Interviewer: The target is the tail terminator from Ceetrepovirus: MMDDFEFPDVERIVADIVGDLVQPDQIGVDKVEPYGRFNEVSADGEISALEAHDFIVLSREGGYLNHDSYTDIIGLEVECWGKTRSRAIQLSNDVTKRILAAEHGTFLGFVIDYVEILRGPDEDKKKVLFDDRVVIKAFEIHIRVKWL

The starting design is a 68-residue minibinder: SLAEAIDKAVEKIAEIEKEKASSYDVIGLIFELNAIVFYPGFNSERAKELLARARAIYQRQKRERRRQ

In silico complex, binder last:
């Protein structure tokens, strides 16, 4: 078995899948928020980037390679932030539809074999409790390695 | 350092513009630039300009894919 393959970067791939719902520079990764989401605040008040745009944060939550099929099995957490709670809910629904629809598709040269919605992680309840303009979803995504 | 990261991003944009890099690579650069621009206490207009250029490249690539 040759080691001539590329592991998928799920965060880049999903950013392309959902990238017309927000712009890619409005997508954060690894629990790091995107450019300007909280740093566009004036010196005399707390004005979050949420007044400027919705945004998404994508975080890989582990994963392993299935050696029989050379498929990376990946947990993905998606934070959907809106200008209002209603917008956050709508964004989360749109993101969920896009990610579910990505099953059996090819994105940026990577094949998505399987997508499943998971229950939201319990630690993310704390973030939702402190800011009601976010909805958090979790997915299991199977992505084939890319042979080189 | 952040200055070195910006210099590397300049190189990457130049390569992308010459060799028509994939959207996968352009998204990776956008993520790197977001991390630089978002870094606490750091303020670089050059990093913001590079981010805007990478964003424009990605949007052009996506429009071209939709036309197919």
């Amino acid at each position: 078995m040759m080691d001539d393959f590329e592991f998928p970067d799920v965060e880049r791939i999903v950013a392309d899948i959902v990238g017309d719902l927000v712009q890619p520079d409005q997508i954060g990764v690894d629990k790091v928020e995107p450019y300007g989401r909280f740093n566009e605040v004036s010196a005399d008040g707390e004005i979050s980037a949420l007044e400027a745009h919705d945004f998404i944060v994508l975080s890989r939550e582990g994963g392993y390679l299935n050696h029989d099929s050379y498929t990376d099995i990946i947990g993905l957490e998606v934070e959907c932030w809106g200008k209002t709670r209603s917008r956050a809910i709508q964004l989360s629904n749109d993101v969920t539809k896009r990610i579910l629809a990505a099953e059996h598709g090819t994105f940026l040269g990577f094949v998505i074999d399987y997508v499943e919605i998971l229950r939201g992680p319990d630690e993310d309840k704390k973030k939702v409790l402190f800011d009601d303009r976010v909805v958090i979803k979790a997915f299991e995504i199977h992505i084939r390695v890319k042979w080189l | 350092s952040l200055a070195e990261a910006i210099d590397k991003a300049v190189e990457k944009i130049a390569e992308i513009e010459k060799e028509k890099a994939s959207s996968y690579d352009v998204i990776g650069l956008i993520f790197e630039l977001n991390a630089i621009v978002f870094y606490p206490g750091f303020n670089s207009e050059r990093a913001k300009e590079l981010l805007a250029r990478a964003r424009a490249i990605y949007q052009r690539q996506k429009r071209e894919r939709r036309r197919q």

How does it sit?

Designer: Every structure and binding outcome here is computed, not measured. On the binder's second helix, Tyr24 hydrogen-bonds to the backbone of target Asp9 and lies against target Arg12, Leu108 and Phe110, while Phe31 covers a patch including target Ile27 and Val29. The third helix pairs Arg55, Arg65 and Arg66 with target Asp25, Asp16 and Asp20.

Interviewer: If built, would a variant with Tyr24 to Phe, Ile30 to Gly and Asn34 to Gln beat that baseline?

Designer: Probably not; predicted binding falls far short, with no reliable placement. Phenylalanine lacks the hydroxyl for bonding to target Asp9, and glycine removes the side chain covering target Pro24 and Asp25. Either loss could matter.

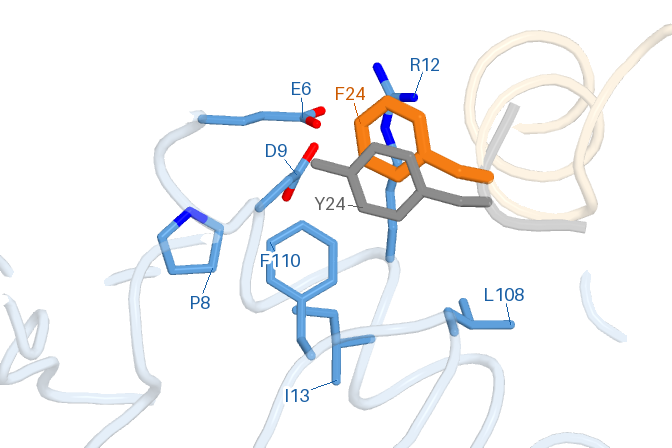
Tyr24 to Phe overlaid on the earlier pose, with the old side chain gray, the new orange, and target residues, including Asp9 and Arg12, blue. Dashes in these pictures mark polar contacts in a single prediction; the text follows the consensus of the predictions, so the two can differ.

Interviewer: Do Leu2 to Ala, Glu17 to Asp, Phe38 to Gly and Asn43 to Ser improve binding, or are they a liability?

Designer: They improve predicted binding, and this becomes the baseline. The contacts don't explain why: Phe38 gives up its contact with target Arg37, and none of the new residues steadily touches the target.

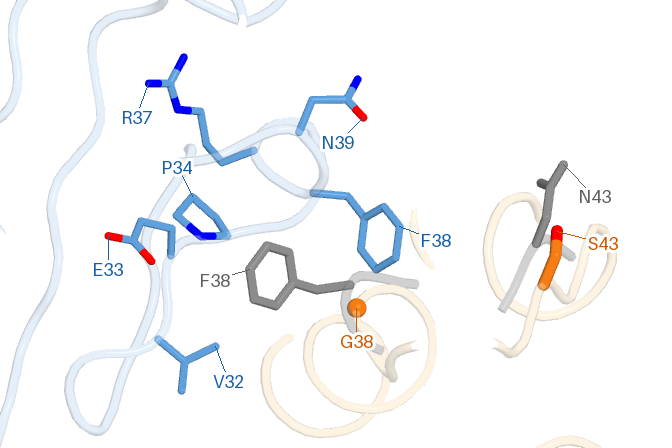
Phe38 to Gly and Asn43 to Ser, with target Pro34 and Arg37.

Interviewer: Do Ser23 to Gln, Tyr24 to Ser, Lys48 to Asn and Arg65 to Asn make the binder less effective?

Designer: Yes, far less in the prediction, and its position becomes uncertain. Serine is probably too short to replace the ring against target Leu108 and Phe110, and neutral asparagine cannot keep Arg65's salt bridge to target Asp16.

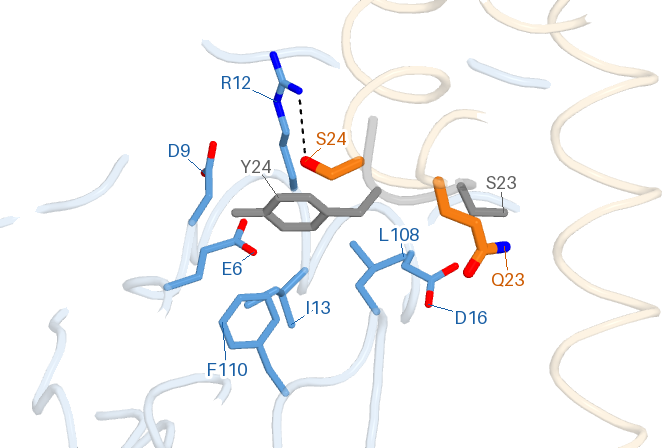
Tyr24 to Ser and Ser23 to Gln, with target Asp9, Leu108 and Phe110.

Interviewer: Is combining Asp25 to Gln, Lys48 to Asp, Arg55 to His and Gln59 to Trp neutral for the binder?

Designer: No, it's predicted to be detrimental. His55 bonds to the backbone of target Pro24, and Trp59 rests on target Asp20 and Pro24, but Gln59's hydrogen bond to target Asp25 disappears. Losing positive charge near this acidic surface may outweigh the added contacts.

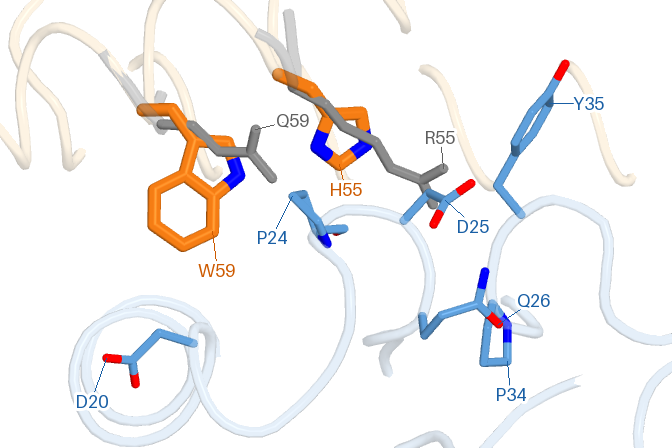
Arg55 to His and Gln59 to Trp, with target Asp20, Pro24 and Asp25.

Interviewer: Would a variant carrying Ile27 to His, Asn34 to Val, Leu51 to Asn and Tyr58 to Arg outdo the baseline?

Designer: Probably not; it's expected to bind far worse, with no dependable fit. In the baseline, binder Ile27 leans on target Arg12, Leu51 on target Tyr35, and Tyr58 bonds to target Asp16. Making both greasy residues polar plausibly weakens the packing.

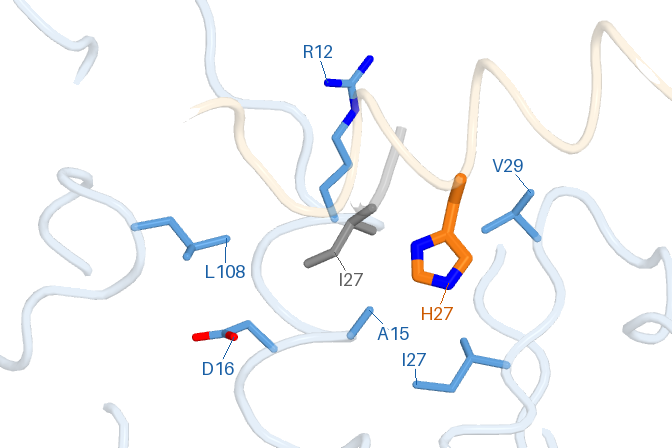
Ile27 to His overlaid on the earlier pose, with target Arg12, Ala15 and Asp16.

Interviewer: Are Gly38 to Arg, Gln61 to Lys and Lys62 to Pro a help or a liability?

Designer: A large predicted liability, leaving the docking unresolved. Of the old residues, only Lys62 even grazes the target, so I suspect proline disrupts the third helix. Arg38 might also repel target Arg37.

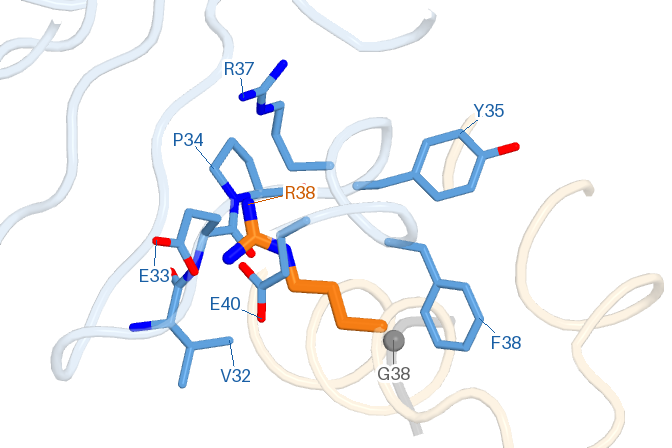
Gly38 to Arg overlaid on the earlier pose, with target Pro34 and Arg37.

Interviewer: Do Tyr24 to Phe, Gly28 to Asn and Tyr58 to Asn weaken binding?

Designer: Yes, modelled binding is far weaker, and no clear arrangement emerges. The tyrosine hydroxyls that bond to target Asp9 and Asp16 are gone, and asparagine may crowd target Arg12, which Gly28 only brushes.

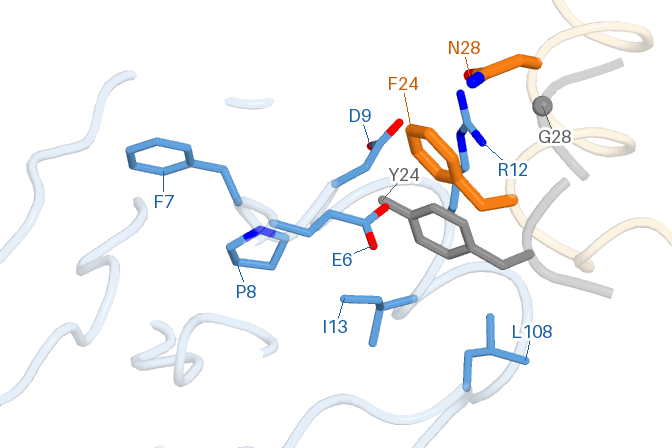
Tyr24 to Phe and Gly28 to Asn overlaid on the earlier pose, with target Asp9 and Arg12.

Interviewer: Are Ile27 to Asp, Arg55 to Gly and Arg65 to Tyr neutral together?

Designer: No, they're computed to be highly detrimental, with no trustworthy complex. Aspartate replaces hydrophobic packing on target Arg12 with a negative charge near target Asp16, just as that residue loses its salt bridge to binder Arg65. Repulsion is a plausible cause.

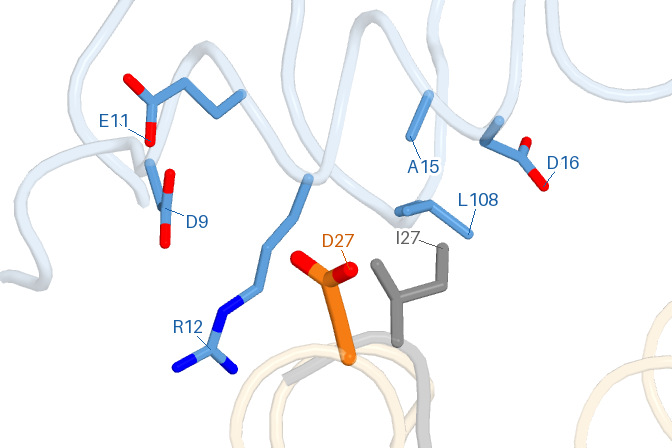
Ile27 to Asp overlaid on the earlier pose, with target Arg12 and Asp16.

Interviewer: Suppose Ala3 to Phe, Lys18 to Leu and Lys62 to Phe were built in. Would that beat the baseline?

Designer: Most likely, yes; predicted binding improves, and all three mutations join the baseline. Where Lys62 only skims the surface, Phe62 settles onto target Gly19 and Asp20. Glycine leaves the backbone exposed, which may suit a flat ring. Binder Ile30 and Tyr58 also gain packing against target Pro24, though Arg66 loses its salt bridge to target Asp20. Binder positions 3 and 18 make no lasting contact, but their contribution can't be separated out.

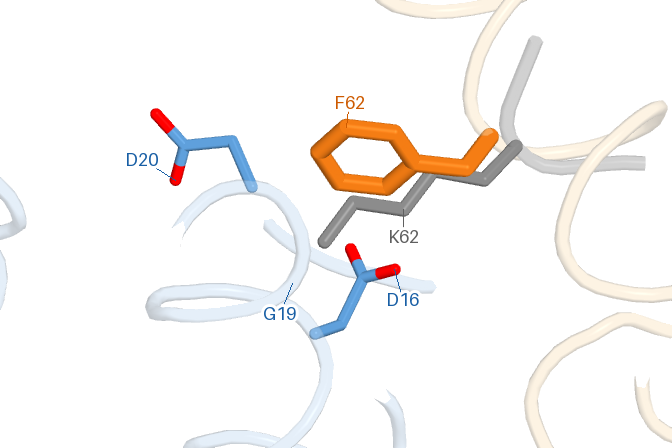
Lys62 to Phe, with target Asp16, Gly19 and Asp20.

Interviewer: Do Ile27 to Glu, Ile30 to Leu, Arg55 to Pro and Phe62 to Trp help binding or hurt it?

Designer: They hurt predicted binding badly, and the binder finds no definite seat. Glutamate brings an acid to where binder Ile27 now touches target Asp16. Proline removes Arg55's salt bridge to target Asp25 and may kink the helix, so tryptophan can't be judged alone.

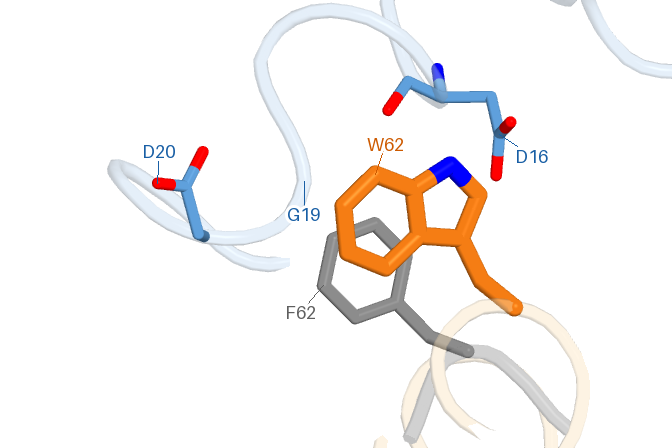
Phe62 to Trp overlaid on the earlier pose, with target Gly19 and Asp20.

Interviewer: Is the binder less effective with Leu51 to Phe, Arg55 to His and Tyr58 to Phe?

Designer: Yes, far less, as modelled. Phe51 loses leucine's contact with target Arg37. His55 bonds to the backbone of target Asp25 but forms no salt bridge, and Phe58 stays on target Pro24 without bonding to target Asp16. This suggests those acidic side chains need polar partners as well as cover.

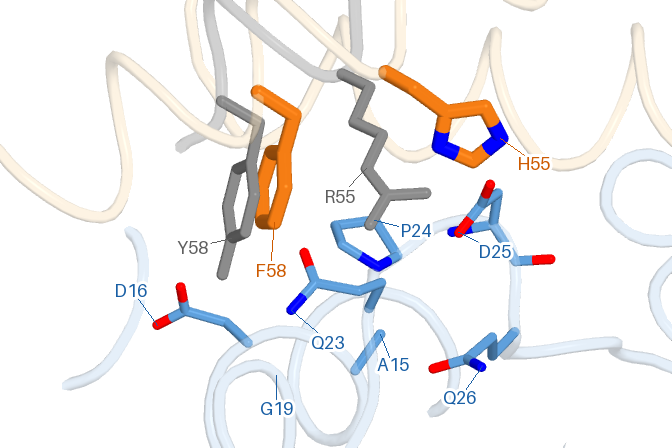
Arg55 to His and Tyr58 to Phe, with target Asp16, Pro24 and Asp25.

Interviewer: Is a variant with Leu51 to Lys, Tyr58 to Phe and Phe62 to Ser a neutral change?

Designer: No, it's expected to be very detrimental, and its orientation is unclear. Tyr58's hydroxyl goes again, serine removes the ring over target Gly19, and lysine may be repelled by target Arg37.

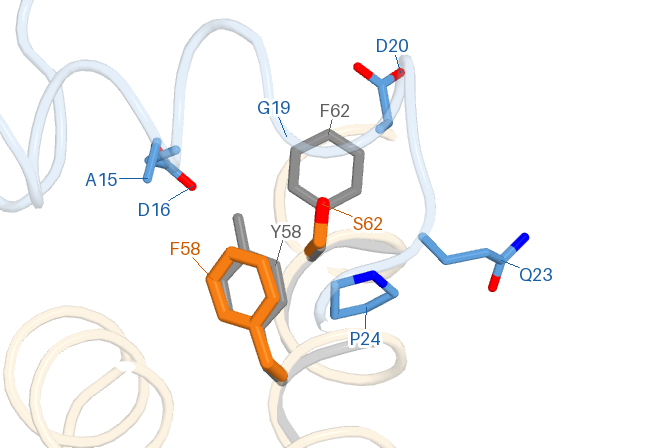
Tyr58 to Phe and Phe62 to Ser, with target Asp16, Gly19 and Pro24.

Interviewer: Would a binder with Asp25 to Ala, Phe31 to Trp, Phe62 to Met and Arg65 to Tyr surpass the baseline?

Designer: Probably not; computed binding falls far short, without a convincing fit. Phe31 nestles among target Glu11, Arg12, Pro24, Ile27 and Val29, where tryptophan may be too bulky. Arg65's charge pairing with target Asp16 is also forfeited.

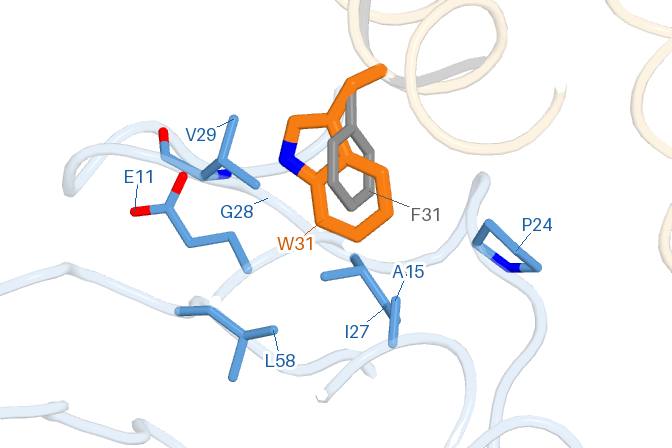
Phe31 to Trp overlaid on the earlier pose, with target Glu11, Ile27 and Val29.

Interviewer: Are Ser23 to Tyr, Ile30 to Ala, Phe62 to Tyr and Arg65 to Ile an improvement or a liability?

Designer: A severe predicted liability, with the binder's placement in doubt. Alanine probably covers target Pro24 and Asp25 less well than Ile30, and Ile65 offers no charge to target Asp16.

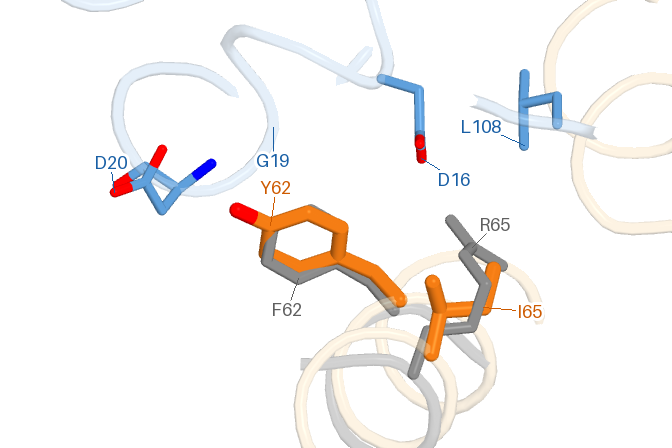
Phe62 to Tyr and Arg65 to Ile overlaid on the earlier pose, with target Asp16, Gly19 and Asp20.

Interviewer: Do Asp25 to Glu, Ile27 to Lys and Arg66 to Lys reduce the binder's effectiveness?

Designer: Yes, sharply in the prediction, which yields no settled complex. Lysine puts a positive charge where isoleucine meets target Arg12, and Arg66's bond to the backbone of target Asp16 may be lost. Variants with either charge at binder position 27 fare poorly, hinting that it needs a hydrophobic residue.

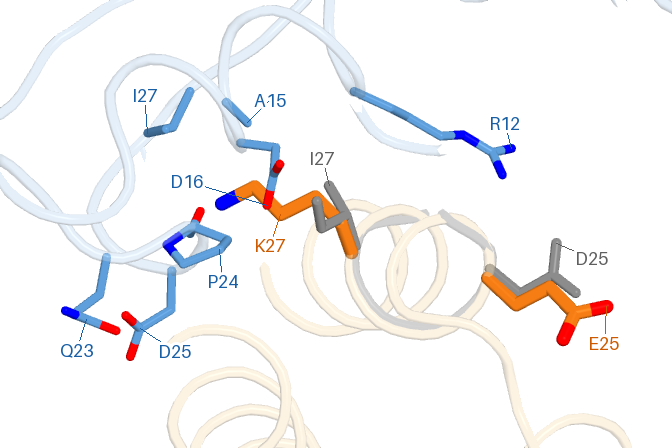
Ile27 to Lys and Asp25 to Glu overlaid on the earlier pose, with target Arg12, Ala15 and Asp16.

Interviewer: Are Asn34 to Lys, Arg55 to Trp, Tyr58 to Phe and Phe62 to Tyr neutral for binding?

Designer: No, they're modelled as strongly detrimental, with too uncertain a structure to read new contacts. Trp55 and Phe58 cannot supply the salt bridge to target Asp25 or the hydrogen bond to target Asp16, which likely contributes.

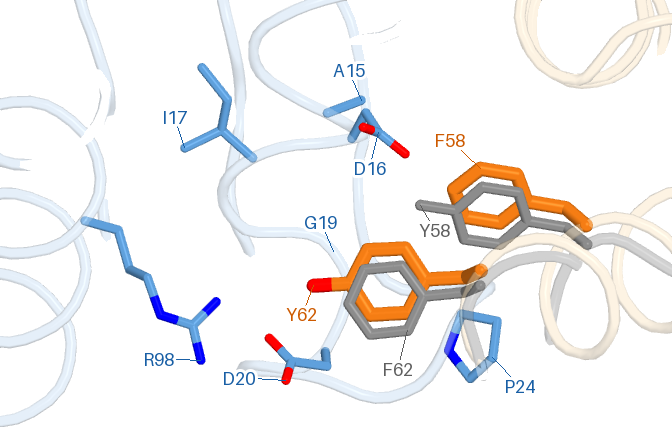
Phe62 to Tyr and Tyr58 to Phe, with target Asp16, Asp20 and Pro24.

Interviewer: Which design comes out best overall?

Designer: The one carrying Leu2 to Ala, Ala3 to Phe, Glu17 to Asp, Lys18 to Leu, Phe38 to Gly, Asn43 to Ser and Lys62 to Phe. It is predicted to bind far better than the start, with a confidently modelled interface: SAFEAIDKAVEKIAEIDLEKASSYDVIGLIFELNAIVGYPGFSSERAKELLARARAIYQRQFRERRRQ

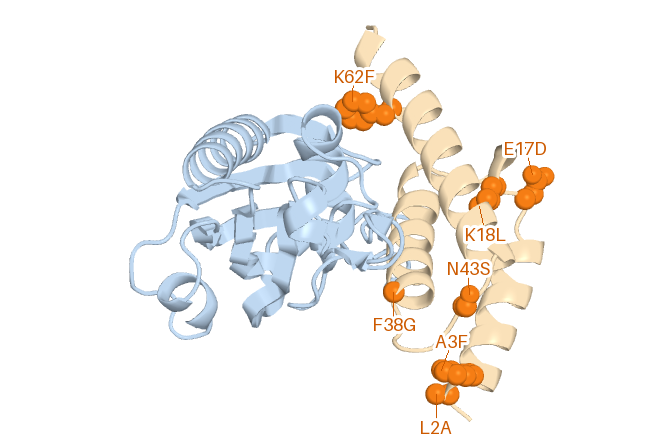
The final complex, with the target pale blue, the binder pale orange and side chains that differ from the start as orange spheres.

Interviewer: So what does this target want from a binder?

Designer: Mutations come in groups here, so individual preferences are inferences. On the second helix, the predictions favor Tyr24, with its ring on target Leu108 and Phe110 and its hydroxyl at target Asp9's backbone. They also favor hydrophobic isoleucines at 27 and 30, and Phe31 against target Ile27 and Val29.

On the third helix, they favor partners for the target's acids: Arg55 for Asp25, and Tyr58 and Arg65 for Asp16. Phe62 adds a flat ring over target Gly19 and Asp20. They argue against charge at binder position 27, shrinking 30, enlarging 31, removing the hydroxyls at 24 and 58 or the charges at 55 and 65, and putting proline in the third helix.